Researcher: How can a small protein cover an exposed tryptophan while satisfying the polar and acidic groups around it? That is the problem at this site on a bacterial DSBH domain containing protein.

The target is: MSSVTSPAQIAATLTELWSPRVIAEVDDAYIKVARVHGTLAWHSHADEDELFMVLKGRLAIEMEDRTVELGAGELFVVPKGVRHNPVANEECHILLIERKSTRHTGDVVTDKTRSLDEQLRPVA

The starting 69-residue minibinder is: SKEEEKEIKELKKELKDLLEEVKDEENEDEEFKDFKENAEQGFPIIKSKKLLESRVSRFKKLIEKVRSQ

Predicted structure:
Amino acid sequence: MSSVTSPAQIAATLTELWSPRVIAEVDDAYIKVARVHGTLAWHSHADEDELFMVLKGRLAIEMEDRTVELGAGELFVVPKGVRHNPVANEECHILLIERKSTRHTGDVVTDKTRSLDEQLRPVA
Amino acid sequence: SKEEEKEIKELKKELKDLLEEVKDEENEDEEFKDFKENAEQGFPIIKSKKLLESRVSRFKKLIEKVRSQ
């Protein structure tokens, strides 16, 4: 049985940056939250769209030829195949929605890359 | 346009020069380290003049910040 979940409250408990945690599932997608500051990496997801929503703070999503800026309550879907680089100049909490097949840093591996097992660890 | 393409080339050269200037600087400042690594990775990808301008401006400020510490 599903229970009421607060993405904002859960994101506020996270201590590790760029370490997404799965908080719910819907169809073939995960809903995740993360605490971020700085940059992740330029990457793309060949087969998965990726929804970014800001819960607190501001997030820039840099793409090859443009940048979109998100404040609290705003979302943007990065289409599959589009190279992008998430940037938070100050601490930011985000919600993500993406297919379960999605690798955290897409087509690249960095020291920020987190496995699916790491992302699935229970959030207290 | 041809003028925008020329400007992009110049901005990429400036970013490359900045990256070379600090290539051997090991610095504890996490913002600086993060930006340097991300800038190197993004260098061949970025096609936006506006983004390149922002990157160059931000990098210069970060370099000044860490050198003044």
């Amino acid at each position: 049985m599903s229970s009421v979940t607060s993405p904002a409250q859960i994101a506020a408990t996270l201590t590790e940056l760029w370490s997404p945690r799965v908080i719910a599932e819907v169809d073939d997608a995960y809903i995740k939250v993360a605490r971020v500051h700085g940059t992740l990496a330029w990457h793309s997801h060949a087969d998965e769209d990726e929804l970014f929503m800001v819960l607190k703070g501001r997030l820039a999503i840099e793409m090859e030829d443009r940048t979109v800026e998100l404040g609290a309550g705003e979302l943007f879907v990065v289409p599959k195949g589009v190279r992008h680089n998430p940037v938070a100049n100050e601490e930011c909490h985000i919600l993500l929605i993406e297919r379960k097949s999605t690798r955290h840093t897409g087509d690249v591996v960095t020291d920020k890359t987190r496995s699916l097992d790491e992302q699935l660890r229970p959030v207290a | 346009s041809k003028e925008e393409e020329k400007e992009i080339k110049e901005l990429k050269k400036e970013l490359k020069d900045l990256l070379e200037e600090v290539k051997d600087e090991e610095n504890e400042d996490e913002e600086f380290k993060d930006f340097k690594e991300n800038a190197e990775q993004g260098f061949p990808i970025i096609k936006s003049k506006k983004l390149l301008e922002s990157r160059v401006s931000r990098f210069k400020k970060l370099i000044e910040k860490v050198r003044s510490q």

Modeller: Every structure and binding outcome here is predicted, not measured. The binder's second and third helices and their connecting loop meet the target around its W42. Each round's substitutions are made in the binder and judged against the template, the best design so far.

Researcher: Is D34N with Q41E a gain or a loss for binding?

Modeller: A large predicted loss. Binder D34 hydrogen-bonds to target T39 and pairs with target K112, while binder Q41 hydrogen-bonds to the target's W42 backbone. The variant has no reliable placement, perhaps because one useful charge disappears and another arrives near an acidic surface.

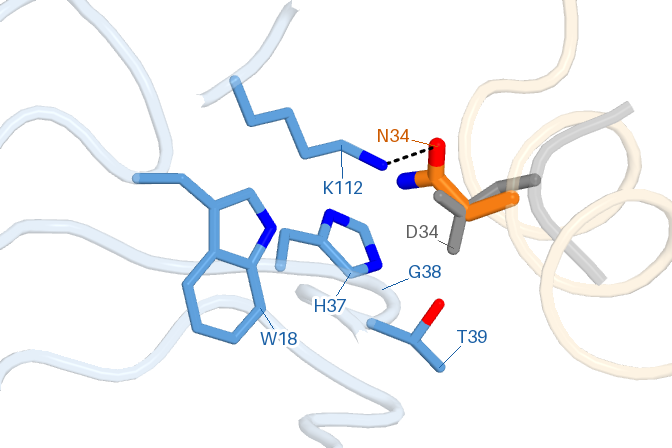
Binder D34N beside target G38, T39 and K112, with the old side chain gray, the new one orange and target residues blue. Throughout, dashed lines are the polar contacts of just the one model drawn; the discussion ignores those that don't recur across predictions.

Researcher: Does Q41S with R58H damage the interface?

Modeller: Yes, predicted binding suffers badly. Binder Q41 lies against target A41 and W42, and binder R58 hydrogen-bonds to target N89. Both replacements may be too short, though no dependable structure shows this.

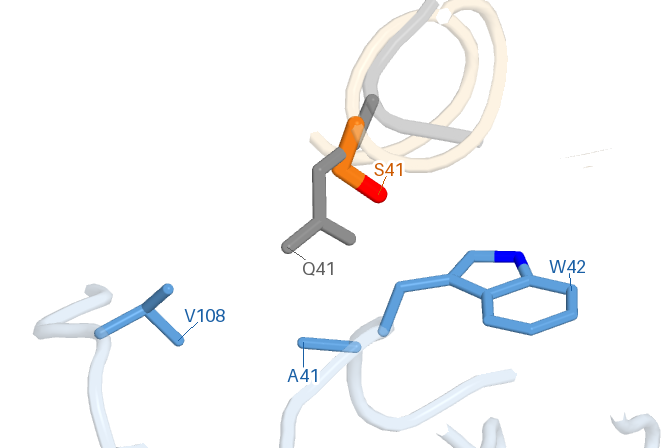
Binder Q41S near target A41, W42 and V108.

Researcher: Does N38H with S48R lose or gain affinity?

Modeller: It is expected to lose heavily. Binder N38 hydrogen-bonds to target T39 and N85, and binder S48 joins target E64 backbone to backbone. With the bulkier pair, docking becomes uncertain, possibly through crowding.

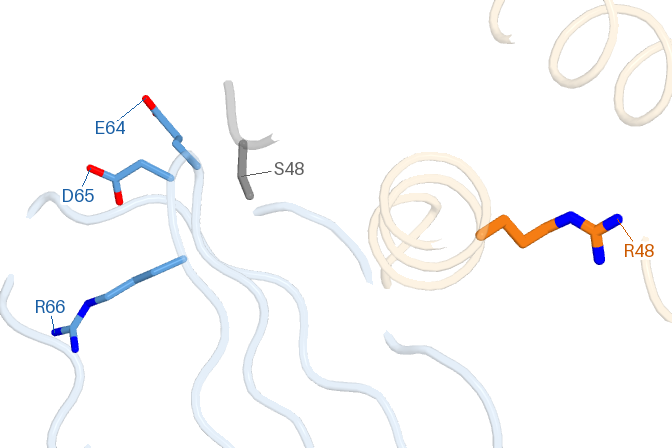
Binder S48R, overlaid on the template's pose, near target E64, D65 and R66.

Researcher: Does N38W with Q41D improve binding, or is it a liability?

Modeller: It's a severe liability in the prediction, with no settled pose. Tryptophan probably cannot reproduce the amide's bonds to target T39 and N85, and aspartate may fall short of target W42.

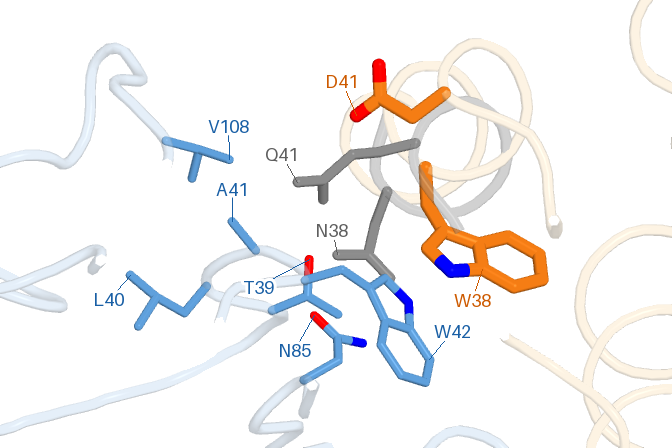
Binder N38W and Q41D, overlaid on the template's pose, near target T39, W42 and N85.

Researcher: Is K47R with R55H a gain or a loss?

Modeller: A large computed loss. Binder K47 and R55 form salt bridges with target E64 and E62, respectively. Arginine keeps its position charged, so the short, mostly neutral histidine is my suspect, but the new contacts are unresolved.

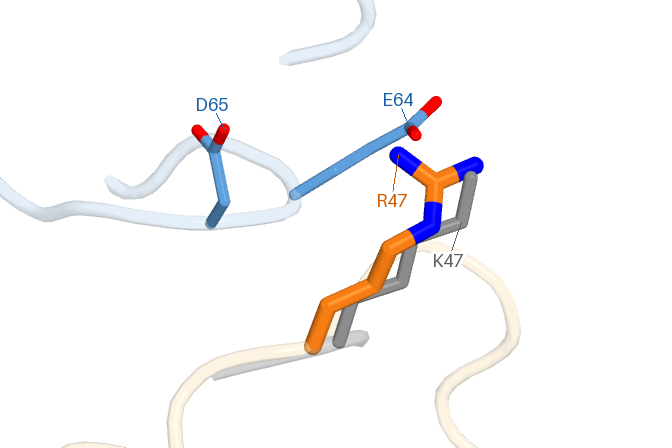
Binder K47R, overlaid on the template's pose, near target E64 and D65.

Researcher: Does D34T with R55H harm the interface?

Modeller: Yes, modelled binding suffers. No trustworthy pose emerges, plausibly because the binder gives up the charges that pair with target K112 and E62.

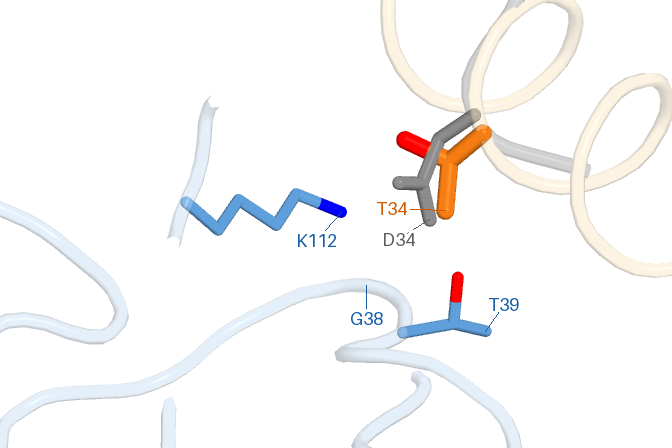
Binder D34T, overlaid on the template's pose, near target G38, T39 and K112.

Researcher: Which way does affinity move with Q41E and I45F?

Modeller: Predicted affinity falls sharply. Binder I45 nestles among target W42, E64 and R83, where a rigid ring may not fit, and glutamate lacks glutamine's hydrogen-bond donor. The variant's placement is unclear.

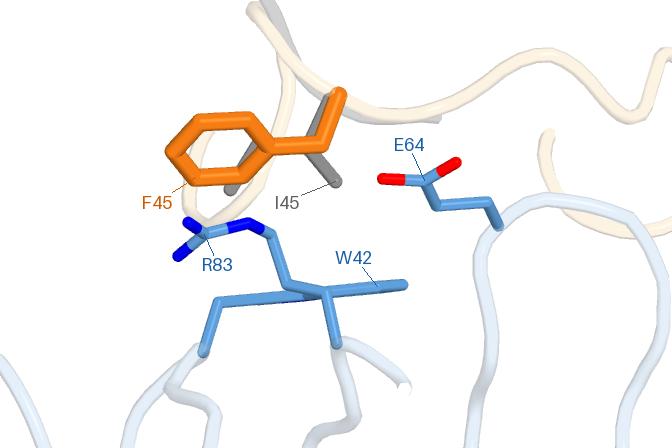
Binder I45F near target W42, E64 and R83.

Researcher: Is Q41I with L51Y an improvement or a liability?

Modeller: A major predicted liability, without a convincing complex. Binder L51 rests against target W42 and E62, and tyrosine may overfill that space. Isoleucine's side chain also cannot hydrogen-bond as glutamine's does.

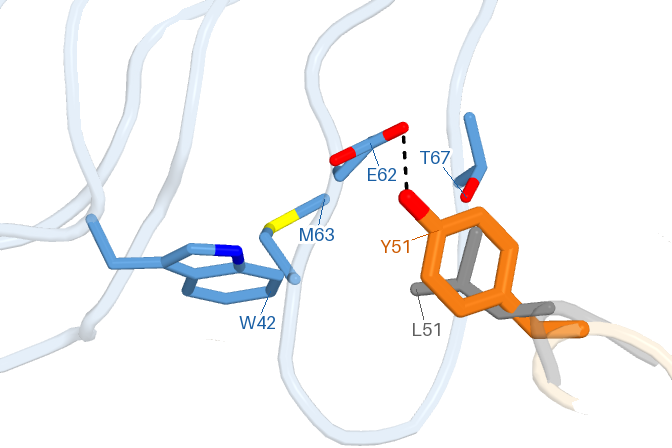
Binder L51Y near target W42, E62 and T67.

Researcher: Would you call N38L with L51I a gain or a loss?

Modeller: A large loss, as modelled, and the docking is unreliable. Sizes hardly change, so I suspect the missing polar bonds to target T39 and N85, or altered branching beside target W42.

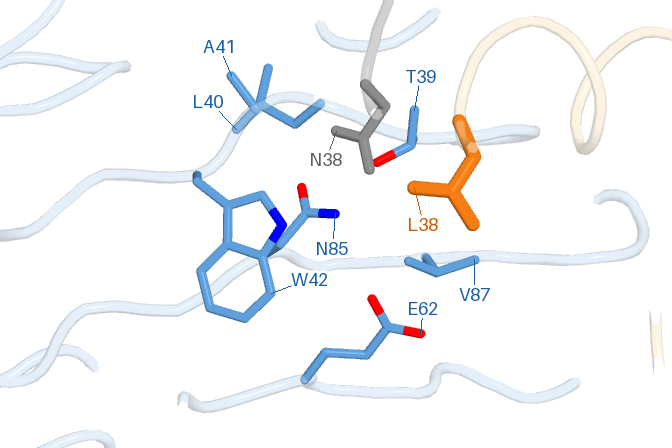
Binder N38L near target T39, W42 and N85.

Researcher: Does I45F with L62F damage the interface?

Modeller: Yes, binding is expected to suffer greatly, and no clear pose remains. Binder L62 has no lasting target contact, so phenylalanine there might disturb the binder's fold, while the other ring might crowd target W42.

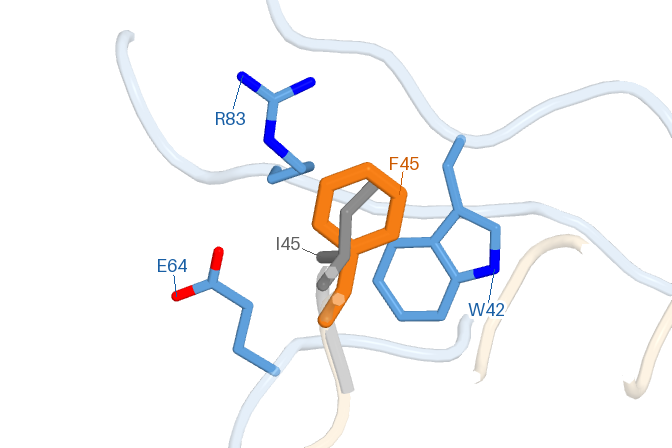
Binder I45F beside target W42, E64 and R83.

Researcher: Does D34S with I45D gain or lose affinity?

Modeller: It loses much of its predicted affinity and cannot be placed with confidence. Serine cannot form the salt bridge to target K112, and aspartate would replace hydrophobic cover for target W42 with a negative charge beside target E64.

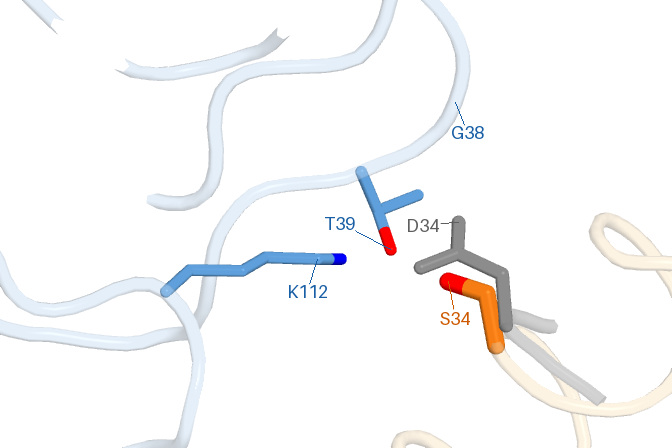
Binder D34S, overlaid on the template's pose, near target G38, T39 and K112.

Researcher: Does Q41F with L51Y help binding or hinder it?

Modeller: It hinders computed binding severely, leaving the contacts undefined. Both original side chains touch target W42. Aromatic rings often suit tryptophan, but these may lack room, and glutamine's hydrogen bond is forfeited.

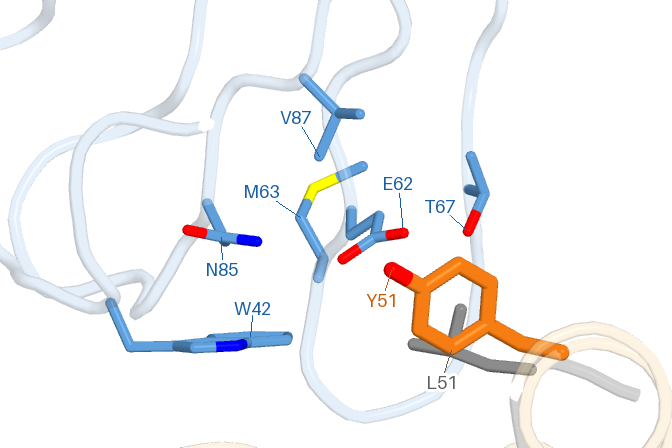
Binder L51Y, overlaid on the template's pose, near target W42, E62 and N85.

Researcher: Is N38T with G42L a gain or a loss?

Modeller: A large predicted loss, with no firm placement. Binder G42 only grazes target W42, but leucine could wedge the surfaces apart there. Threonine may also fail to span target T39 and N85.

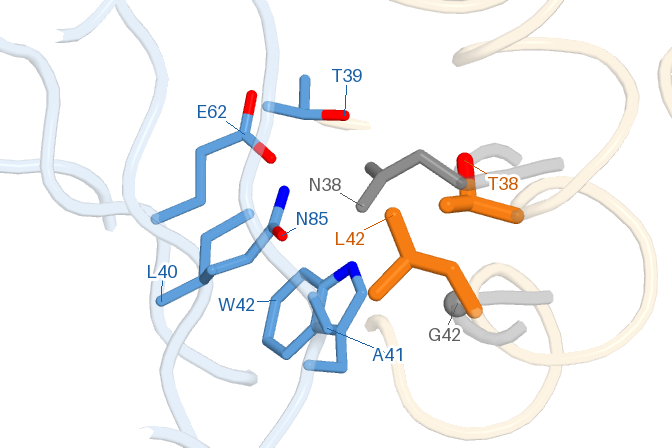
Binder N38T and G42L, overlaid on the template's pose, near target T39, W42 and N85.

Researcher: Does S48D with S54R harm the interface?

Modeller: No, it is predicted to benefit binding, and this becomes the template. Binder D48 keeps serine's backbone bond to target E64 and contact with target D65, and now touches target R66, whose charge may suit it. Binder R54 hydrogen-bonds to target T67, where serine had no steady partner. Either substitution could be responsible.

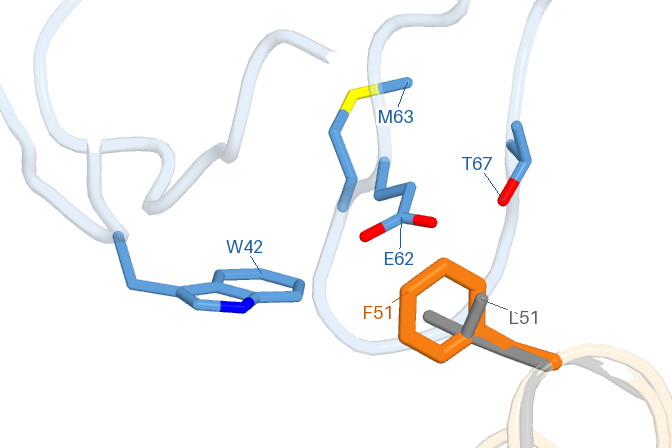
Binder L51F, overlaid on the template's pose, near target W42, E62 and T67.

Researcher: That leaves out a round that comes before S48D and S54R, still on the starting design. Does N38Y with L51F lose or gain affinity?

Modeller: It loses heavily in the prediction and has no dependable pose. The rings may disrupt binder N38's bonds to target T39 and N85 and binder L51's fit against target W42. Neither is kept, so S48D and S54R are the substitutions carried forward.

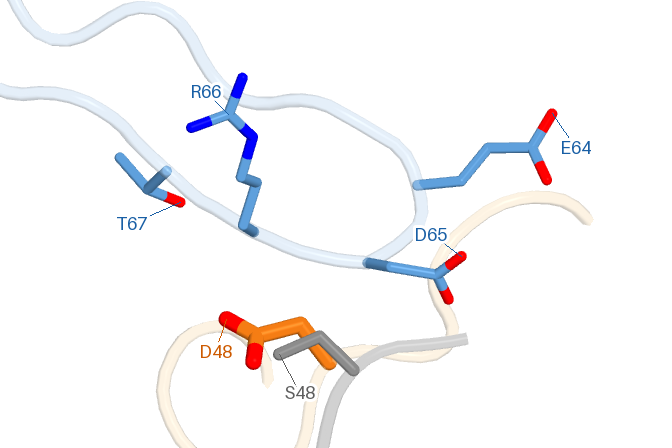
Binder S48D near target E64, D65 and R66.

Researcher: On that template, does E25L with R55K improve binding, or is it a liability?

Modeller: It improves modelled binding, and both join the template. Binder K55 keeps arginine's salt bridge to target E62, and binder position 25 has no lasting target contact before or after. The contacts don't explain the gain.

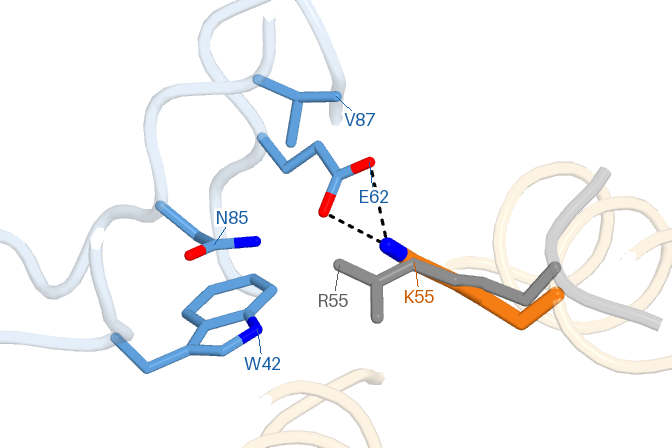
Binder R55K near target W42, E62 and N85.

Researcher: Is E30K with F35E a gain or a loss?

Modeller: A large computed loss, with uncertain docking. Neither original residue steadily touches the target, so contacts offer no explanation. Binder F35 might support the binder's own core.

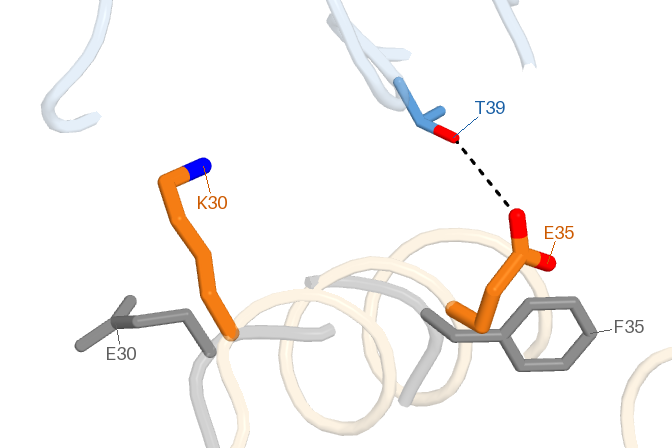
Binder F35E and E30K, shown with target T39.

Researcher: Does D34N with D48S damage the interface?

Modeller: Yes, predicted binding suffers badly. Binder N34 merely brushes target G38 and T39, losing aspartate's hydrogen bonds and its salt bridge to target K112. Binder S48 keeps the backbone bond but loses target R66. D34N looks costlier, though it is not tested alone.

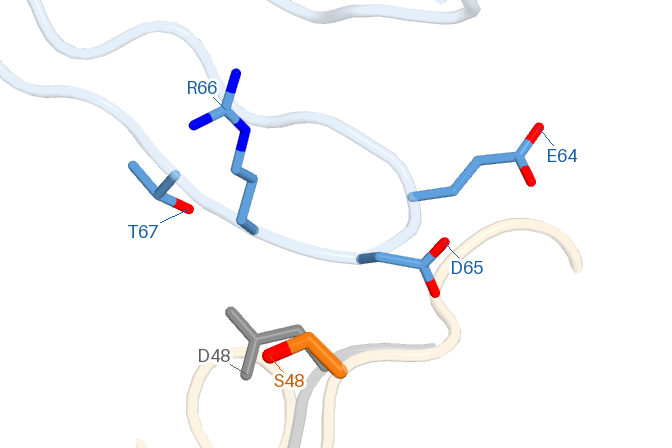
Binder D48S near target E64, D65 and R66.

Researcher: Does Q41Y with I46E lose or gain affinity?

Modeller: Expected affinity drops steeply, and the pose is unresolved. Binder Q41 and I46 both lie against target W42, which may tolerate neither added bulk nor a nearby carboxylate.

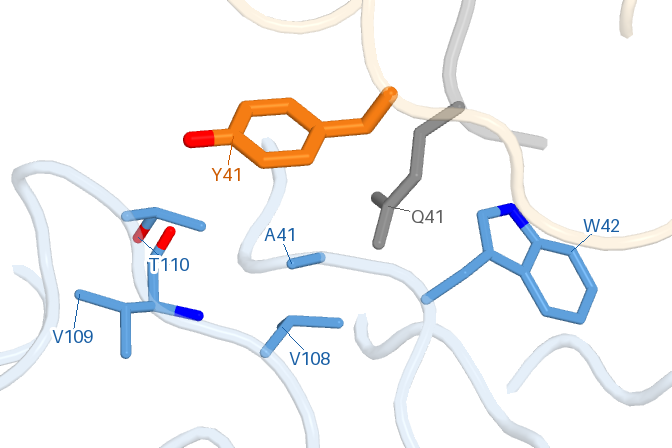
Binder Q41Y, overlaid on the template's pose, near target A41, W42 and V108.

Researcher: Which design is best overall?

Modeller: The one carrying E25L, S48D, S54R and R55K. It is predicted to bind far better than the start, with a confidently modelled interface, although the hydrogen bonds from binder R54 and R58 no longer appear.

Its sequence is: SKEEEKEIKELKKELKDLLEEVKDLENEDEEFKDFKENAEQGFPIIKDKKLLERKVSRFKKLIEKVRSQ

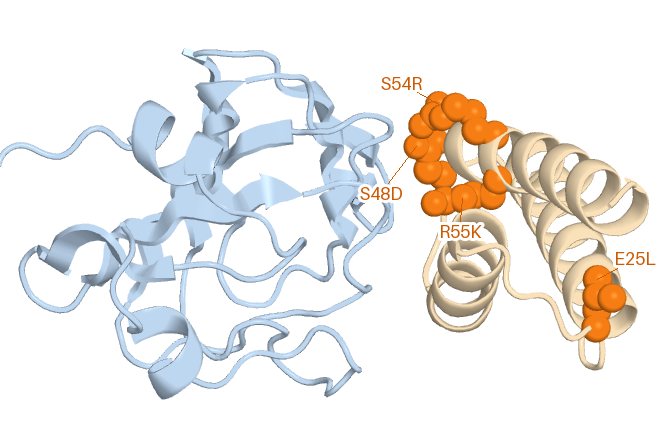
The final complex, with the target pale blue, the binder pale orange and side chains that differ from the start as orange spheres.

Researcher: What does this target want from a binder?

Modeller: The predictions favor binder D34 for target T39 and K112, and the amides of binder N38 for target T39 and N85 and binder Q41 for the target's W42 backbone. They favor aliphatic cover for that tryptophan from binder I45, I46 and L51, with glycine at binder position 42. Binder K47 and K55 answer target E64 and E62, while the binder's loop pairs with the target's E64 backbone and sets its own D48 beside target R66.

Because substitutions come in pairs, individual roles remain inferences. Still, the predictions argue against aromatic bulk or new acids around target W42, against replacing those amides, and against removing the charges that form salt bridges.